A nanobody on the helices of Csm2: substitutions and their predicted effects

Glu115 of the target is an acidic residue on a helix that also offers greasy neighbours, Val118 and Ala119. A binder here must satisfy a charge and cover a hydrophobic surface at once. The target is the CRISPR system Cms protein Csm2 from Bacteroidota, possibly a single domain of it, and the site is built from its helices. The binder is a nanobody, numbered sequentially along its chain, which reaches the site with three loops. No laboratory measurements enter here: structures and binding effects alike are computed predictions.

Target sequence: MPTKIHPSILTNGITDVEPFREWGQHLATARDEKGRDAKLTTAQIRKFFGEVKKIQADFENKKGEIILLTPKLAYAVGRDKGKIGLKSLYDLLTPLIAEINKDKARFRVFVQVFEAIVAYHKEFVKE
Starting binder sequence: QVQLQESGGGLVQPGGSLRLSCAASGFTSSILSMRWYRQAPGEEREFVAFILWSIGLTNYADSVKGRFTISRDNGKNTLYLQMNSLKPEDTAVYFCVATTYALDDSWGQGTQVTVSS

Predicted complex (target, then binder):
Amino acid sequence: MPTKIHPSILTNGITDVEPFREWGQHLATARDEKGRDAKLTTAQIRKFFGEVKKIQADFENKKGEIILLTPKLAYAVGRDKGKIGLKSLYDLLTPLIAEINKDKARFRVFVQVFEAIVAYHKEFVKE
Amino acid sequence: QVQLQESGGGLVQPGGSLRLSCAASGFTSSILSMRWYRQAPGEEREFVAFILWSIGLTNYADSVKGRFTISRDNGKNTLYLQMNSLKPEDTAVYFCVATTYALDDSWGQGTQVTVSS
Repeated sequence: MPTKIHPSILTNGITDVEPFREWGQHLATARDEKGRDAKLTTAQIRKFFGEVKKIQADFENKKGEIILLTPKLAYAVGRDKGKIGLKSLYDLLTPLIAEINKDKARFRVFVQVFEAIVAYHKEFVKE
Repeated sequence: QVQLQESGGGLVQPGGSLRLSCAASGFTSSILSMRWYRQAPGEEREFVAFILWSIGLTNYADSVKGRFTISRDNGKNTLYLQMNSLKPEDTAVYFCVATTYALDDSWGQGTQVTVSS
């Protein structure tokens, strides 16, 4: 399992991308206990990253939607039958989402974390 | 909608240095990250270096750590790869790649680097 990302990053900022590279690789290459493909797909990550970017583009009107990302992720995990890739994204992001509290500076760092994860996921994913 | 143009490749002796450039144009505000890849004849493309565009943090392949530095130019939308202590095994075509927020990749045409005594 990659190094857990503590919510304090939302106030301290990003100083090292290696944890995000580890997470991106994990998400892009996950396999279940039978060795079957269980990766987070590009389509899945694009959907949630797109929602985050829409909130960023109109933060003052949409900051109330940030906390709703968690139930949306939970619903998607259930529809995906709990596959490791999407479940891991849920486990990674939901502790961070919970600590944003509609704060613009905290949300900005959250977006940077997600950007790093998406960029590294793209590096490792093979579809 | 991002276009990339590499330059700076060439022939150099082992131990030498080169600086590659990648000029980005078009809708450059959509850039999420940029990477350098390289490909030797008969080989698959190999990751070399990464930079996250918004905050400038970087990552490198183990084979180039300490020798290569990826960087960006303020205000010109230009990506660089400073390559020091070059070895024959660094011989390859080097590509810059931009990943956009839509998660689409734009590739440059590549620039040849040849390290030979």

In the starting model, binder Leu32 (first loop), Leu52 and Ser54 (second loop) and Tyr101 (third loop) all meet target Glu115. Each trial below is compared with the parent, meaning the best design so far, which at first is the starting design.

Binder Asp104, in the third loop, comes only marginally near target Arg46. If we swap in the Asp104Tyr variant, does the binder hold onto the target any differently? Not really; predicted binding is about the same, and the parent stands. Tyr104 is just as marginal to Arg46, so there is little new contact to change the result.

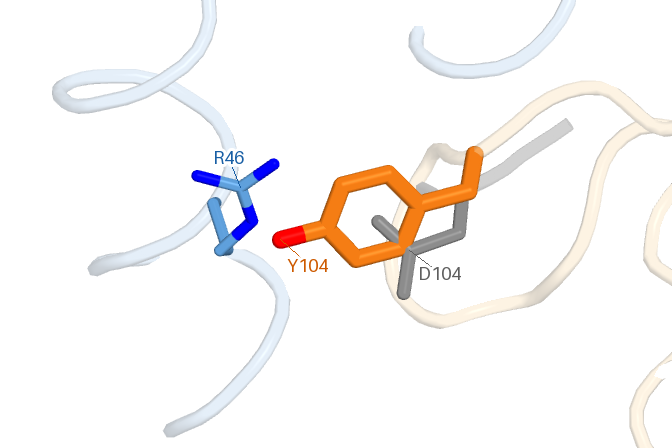
Close-up of Asp104Tyr, with the old side chain in gray, the new one in orange and target Arg46 in blue. Dashes in these pictures mark polar contacts in a single prediction; the text counts only contacts that most of the models share.

Next door, binder Tyr101 lies against target Phe49, Lys53 and Glu115, and hydrogen-bonds to Glu115. Verdict on Tyr101Lys? Detrimental, by prediction, so the parent is unchanged. Lys101 ends up close to target Lys53, and two positive charges probably repel. Binder Asp105 gains a salt bridge with target Lys122, but that does not rescue the design.

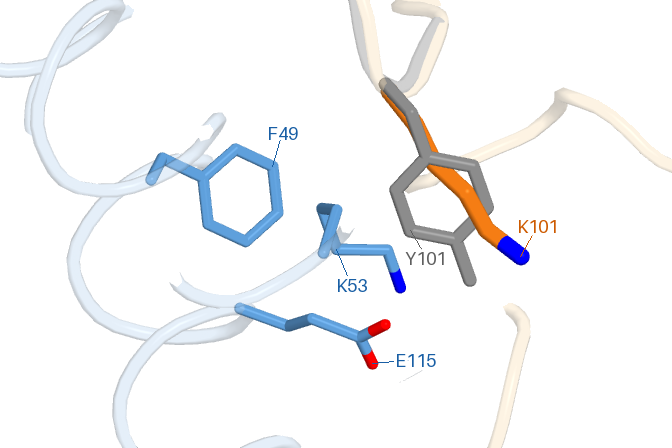
Close-up of Tyr101Lys with target residues Phe49, Lys53 and Glu115.

In the first loop, binder Leu32 nestles against target Glu115, Val118 and Ala119. If we make Leu32Thr, do we lose affinity? Yes, predicted affinity falls by a large margin, and the parent keeps its leucine. The model cannot settle where Thr32 sits. A likely reason is that threonine, smaller and more polar, covers the greasy patch poorly.

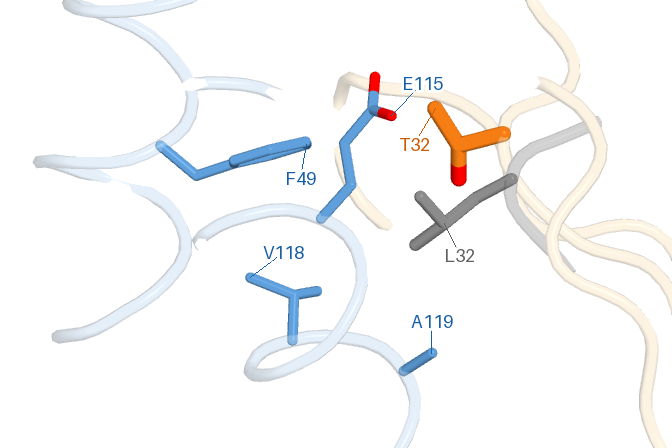
Close-up of Leu32Thr with target residues Phe49, Glu115, Val118 and Ala119.

Binder Ile55, in the second loop, touches target Ile14 and Gln112. If we swap in the Ile55Val variant, does the binder hold on any differently? Not really; the prediction is much the same, and the parent stays as it was. Val55 keeps Gln112 but gives up Ile14, while binder Asn59 picks up a contact with target Val17. Valine is only slightly smaller and equally greasy, which may be why little changes.

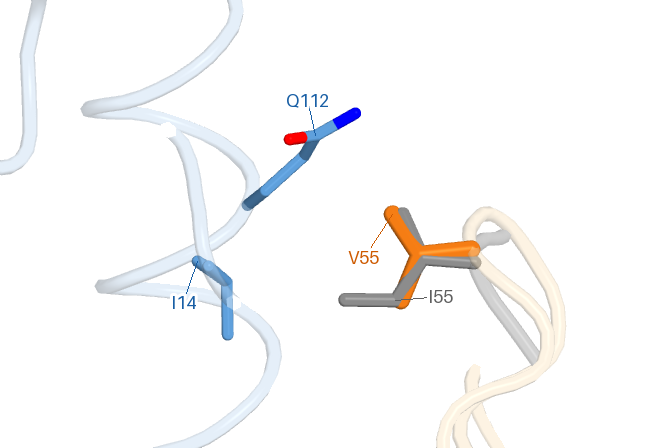
Close-up of Ile55Val with target residues Ile14 and Gln112.

One position earlier, binder Ser54 hydrogen-bonds to target Glu115. Verdict on Ser54Gln? Detrimental, according to the model, and serine stays in the parent. Gln54 finds no steady partner on the target, and Ile55 loses its contact with Ile14. Glutamine is also polar, so the trouble may be its greater length, which seems not to suit this spot.

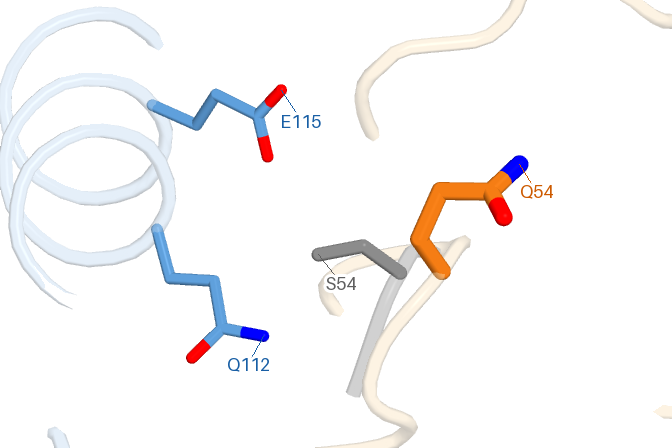
Close-up of Ser54Gln with target residues Gln112 and Glu115.

Two substitutions now come together. Binder Arg35, in the first loop, is only loosely near target Lys122 and Glu123; Ile55 touches Ile14 and Gln112 as before. If we make Arg35Asn and Ile55Leu, do we lose affinity? Yes, and the predicted loss is large, so neither is kept. Asn35 stays loosely near Glu123 and Leu55 keeps only Gln112. Binder Leu103 loses its backbone hydrogen bond to Lys122, although Asp105 gains a salt bridge there. The pair cannot be separated, and these contacts do not fully explain so large a drop.

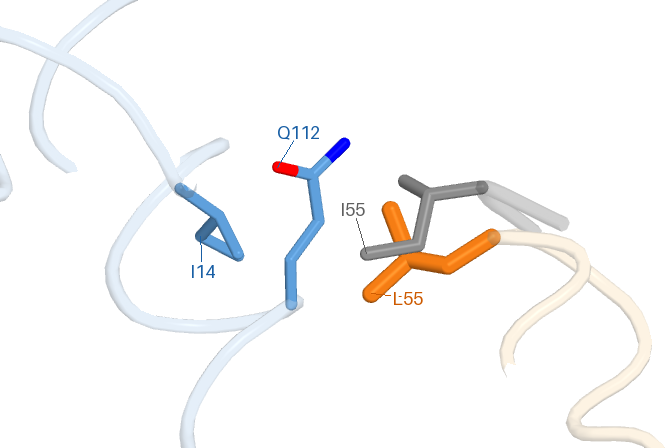
Close-up of Ile55Leu with target residues Ile14 and Gln112.

Back to binder Tyr101, with its contacts to target Phe49, Lys53 and Glu115. If we swap in the Tyr101Ser variant, does the binder hold onto the target any differently? Not really; predicted binding is about level, and tyrosine remains in the parent. Ser101 is only peripheral to Phe49 and Lys53. The aromatic ring is apparently dispensable, whereas lysine's positive charge was not tolerated.

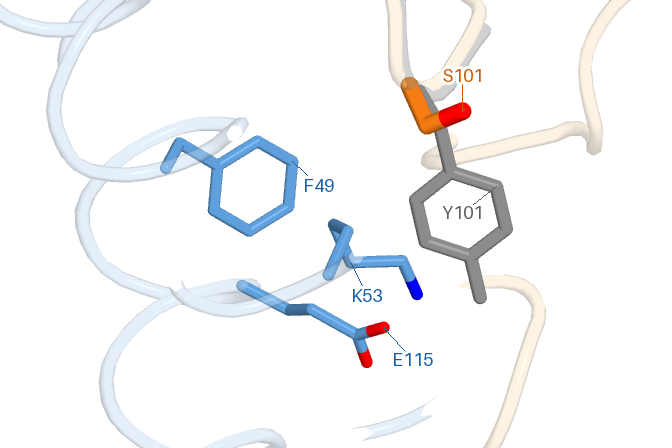
Close-up of Tyr101Ser with target residues Phe49, Lys53 and Glu115.

Binder Leu103, also in the third loop, rests on target Arg46 and Val118, and its backbone hydrogen-bonds to Lys122. Verdict on Leu103Phe? Detrimental, in the computed comparison, and the parent is retained. Phe103 reaches Arg46, Phe49 and Val118, yet its backbone bond to Lys122 goes, as does Ala102's backbone bond to Arg46. The bulkier ring perhaps disturbs the loop around it.

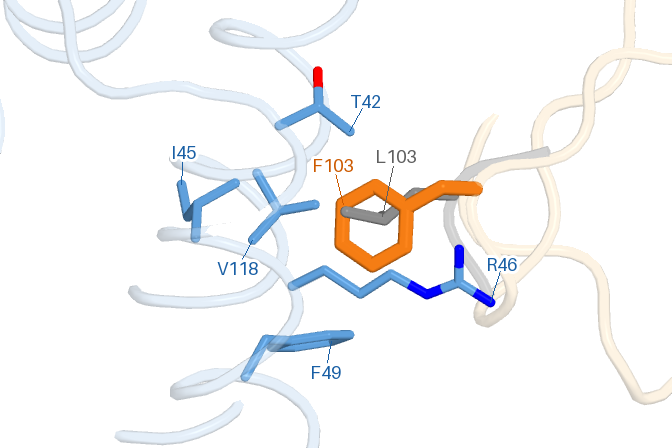
Close-up of Leu103Phe with target residues Thr42, Ile45, Arg46, Phe49 and Val118.

In the second loop, binder Phe50 covers target Ala119 and Tyr120. If we make Phe50Tyr, do we lose affinity? Yes, predicted affinity falls heavily, and phenylalanine stays. The model gives Tyr50 no dependable position. The two side chains differ by one hydroxyl, so adding polarity at a greasy contact is the probable fault.

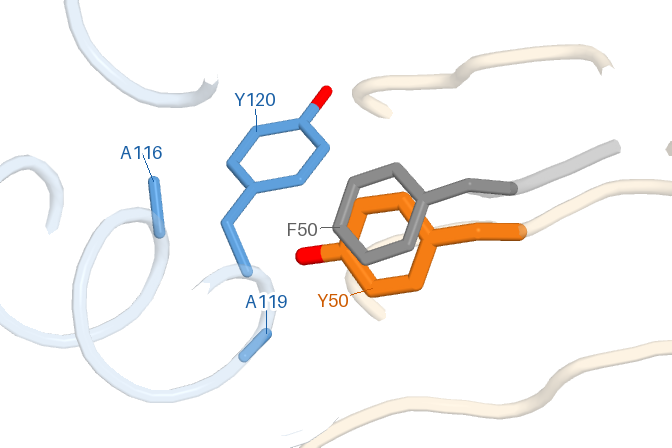
Close-up of Phe50Tyr with target residues Ala116, Ala119 and Tyr120.

The same change returns with a partner from the first loop, binder Ser33, which only grazes target Ala119. If we swap in the Ser33Thr and Phe50Tyr variant, does the binder hold on any differently? Yes, it is predicted to lose hold, though less severely than with Phe50Tyr alone; the parent is unchanged. Tyr50 now meets Tyr120 but not Ala119, and Thr33 still only grazes Ala119. Leu32 loses Ala119, and Ile55 and Leu57 both lose Ile14. A new salt bridge from Asp105 to Lys122 does not make up the difference.

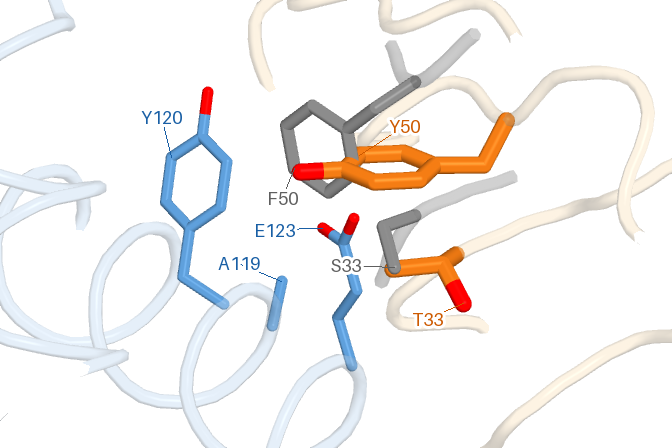
Close-up of Phe50Tyr and Ser33Thr with target residues Ala119, Tyr120 and Glu123.

Binder Leu52, in the second loop, sits against target Glu115 and Ala116. Verdict on Leu52Val? Beneficial, the model predicts, and Val52 is carried into a new parent. Oddly, Val52 makes only light contact with Glu115, Ala116 and Ala119. Leu57 moves from Ile14 to Ala116, Ile55 also leaves Ile14, Leu32 leaves Ala119, and Asp105 gains its salt bridge with Lys122. That bridge also appeared in weaker designs, so the contacts do not clearly explain the gain.

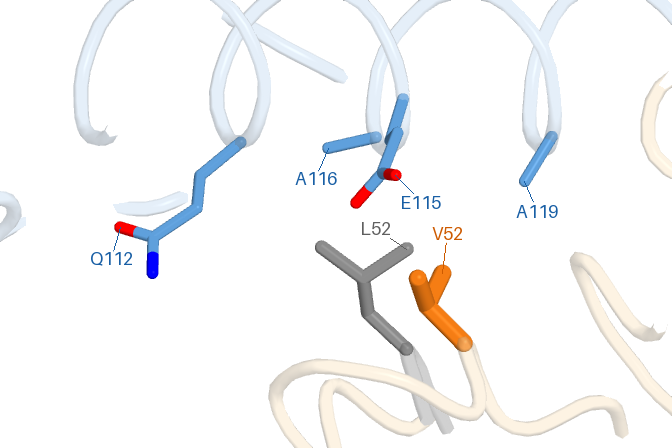
Close-up of Leu52Val with target residues Gln112, Glu115, Ala116 and Ala119.

In this new parent, binder Tyr101 touches target Phe49 and Lys53. If we make Tyr101Asn, do we lose affinity? No, the prediction is that we gain it, and Asn101 joins Val52 in the parent. Asn101 keeps Lys53, while Leu32 and Leu103 now reach Phe49, and Leu103 also reaches Ile45. Asparagine is smaller than tyrosine and uncharged, unlike lysine, so it may make room for the leucines without repelling Lys53.

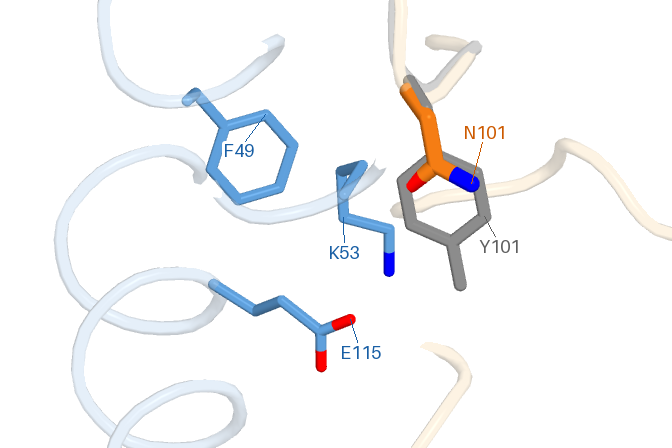
Close-up of Tyr101Asn with target residues Phe49, Lys53 and Glu115.

Binder Asp104 is still only marginal to target Arg46. If we swap in the Asp104Tyr variant on this parent, does the binder hold onto the target any differently? Not really; the prediction is again about even, and aspartate stays. This time Tyr104 does lie against Arg46, and Leu103 gains a backbone hydrogen bond to it. Why these additions bring no benefit is not evident from the contacts.

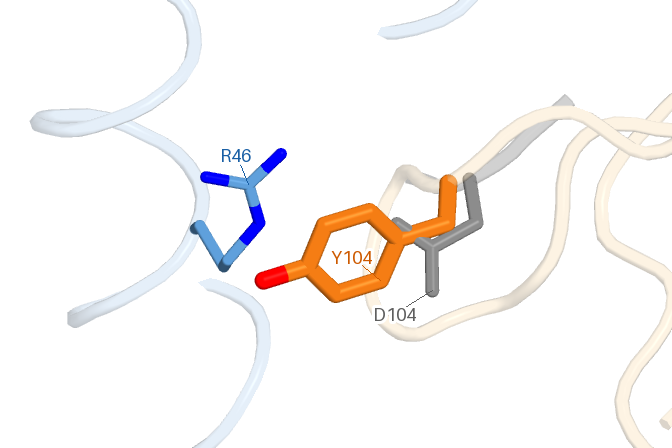
Close-up of Asp104Tyr with target residue Arg46.

Binder Leu103 now touches target Thr42, Ile45, Arg46, Phe49 and Val118. Verdict on Leu103Thr? Detrimental, and strongly so by prediction; the parent keeps leucine. Thr103 holds Thr42 and Arg46, with a hydrogen bond to Arg46, but loses Ile45, Phe49 and Val118. Asn101 also leaves Lys53, and Ala102 loses its backbone bond to Arg46. The polar gain probably cannot repay the lost greasy contact.

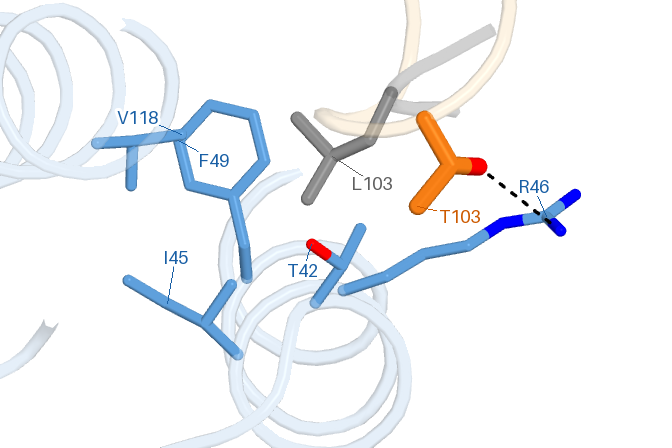
Close-up of Leu103Thr with target residues Thr42, Ile45, Arg46, Phe49 and Val118.

Binder Asn59, at the far end of the second loop, touches target Tyr120 and hydrogen-bonds to Glu123. If we make Asn59Ser, do we lose affinity? No, predicted affinity is essentially kept, and the parent does not change. Ser59 retains both partners and adds a hydrogen bond to Arg21. Both side chains are small and polar, which likely makes them interchangeable here.

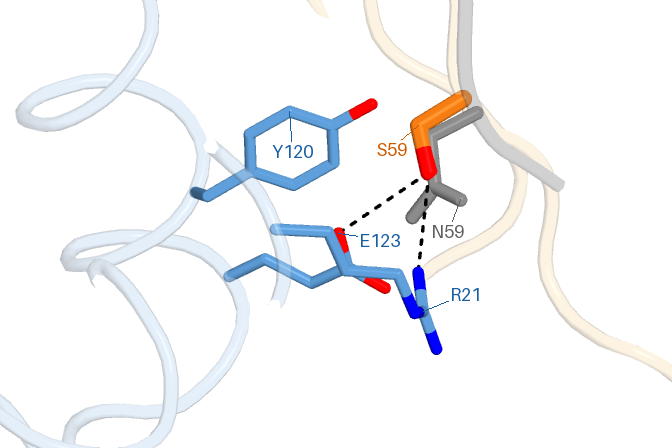
Close-up of Asn59Ser with target residues Arg21, Tyr120 and Glu123.

Binder Arg35 now lies against target Lys122, and Leu103 holds its wide set of contacts from Thr42 to Val118. If we swap in the Arg35Gln and Leu103Ala variant, does the binder hold on any differently? Yes, it is predicted to lose hold badly, and both are dropped. Gln35 keeps Lys122, but Ala103 keeps only Arg46. The shrunken side chain at 103 is a plausible cause, though the pair was not tested apart.

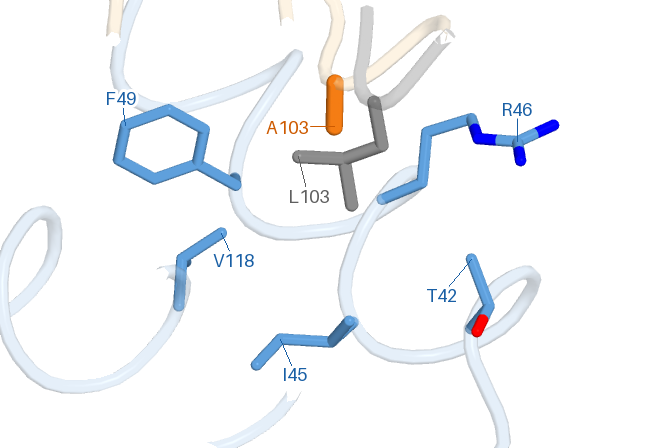
Close-up of Leu103Ala with target residues Thr42, Ile45, Arg46, Phe49 and Val118.

Two first-loop positions change together: binder Ser33, with no steady target contact, and Arg35, against target Lys122. Verdict on Ser33Ile with Arg35Trp? Beneficial, in the model's estimate, and both enter the parent. Ile33 now covers Ala119, and Trp35 spans Lys122 and Glu123. Thr99 reaches Lys122, Asn101 hydrogen-bonds to Lys53, and Leu103's backbone bonds to Arg46, at the cost of Leu103's contact with Thr42. Larger, greasier side chains probably bury more surface, but the credit cannot be divided.

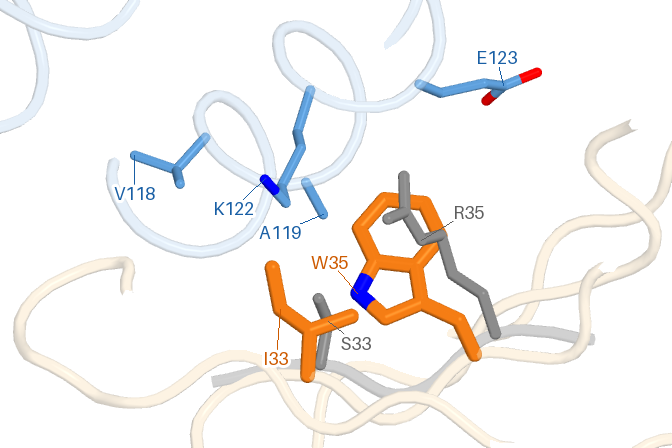
Close-up of Arg35Trp and Ser33Ile with target residues Val118, Ala119, Lys122 and Glu123.

This last parent is the overall best. It carries Ser33Ile, Arg35Trp, Leu52Val and Tyr101Asn, and is predicted to bind far better than the starting design.

Final binder sequence: QVQLQESGGGLVQPGGSLRLSCAASGFTSSILIMWWYRQAPGEEREFVAFIVWSIGLTNYADSVKGRFTISRDNGKNTLYLQMNSLKPEDTAVYFCVATTNALDDSWGQGTQVTVSS

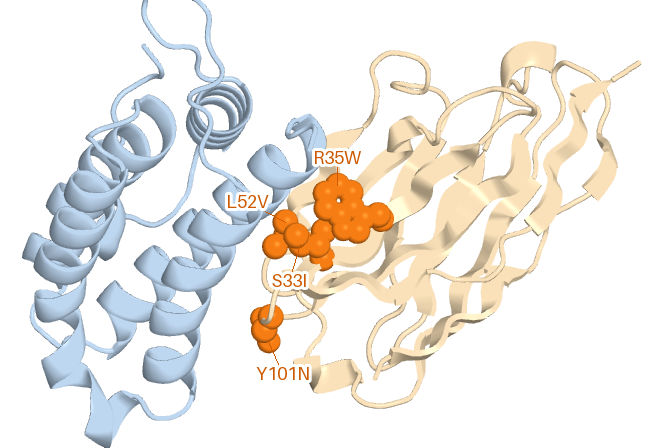
The whole final complex, with the target in pale blue, the binder in pale orange and the side chains that differ from the start as orange spheres.

What does this target want from a binder? The predictions favor a greasy core with polar contacts around it. Position 103 wants leucine: phenylalanine and threonine both weaken the design, and alanine does so in company with another change. Position 32 also favors leucine over threonine, and position 50 wants phenylalanine without an added hydroxyl. At 52, valine is preferred to leucine, for reasons the contacts leave open.

Near target Lys53, position 101 should avoid positive charge; a small, neutral, polar asparagine does best in the later parent, while serine merely matched tyrosine in the first. Position 54 favors a short serine that can hydrogen-bond to Glu115. Isoleucine at 33 and tryptophan at 35 are favored as a pair, over Ala119, Lys122 and Glu123. Positions 55, 59 and 104 tolerate the single changes tried. Finally, an extra contact is no guarantee: the salt bridge from Asp105 to Lys122 appears in weaker and stronger designs alike.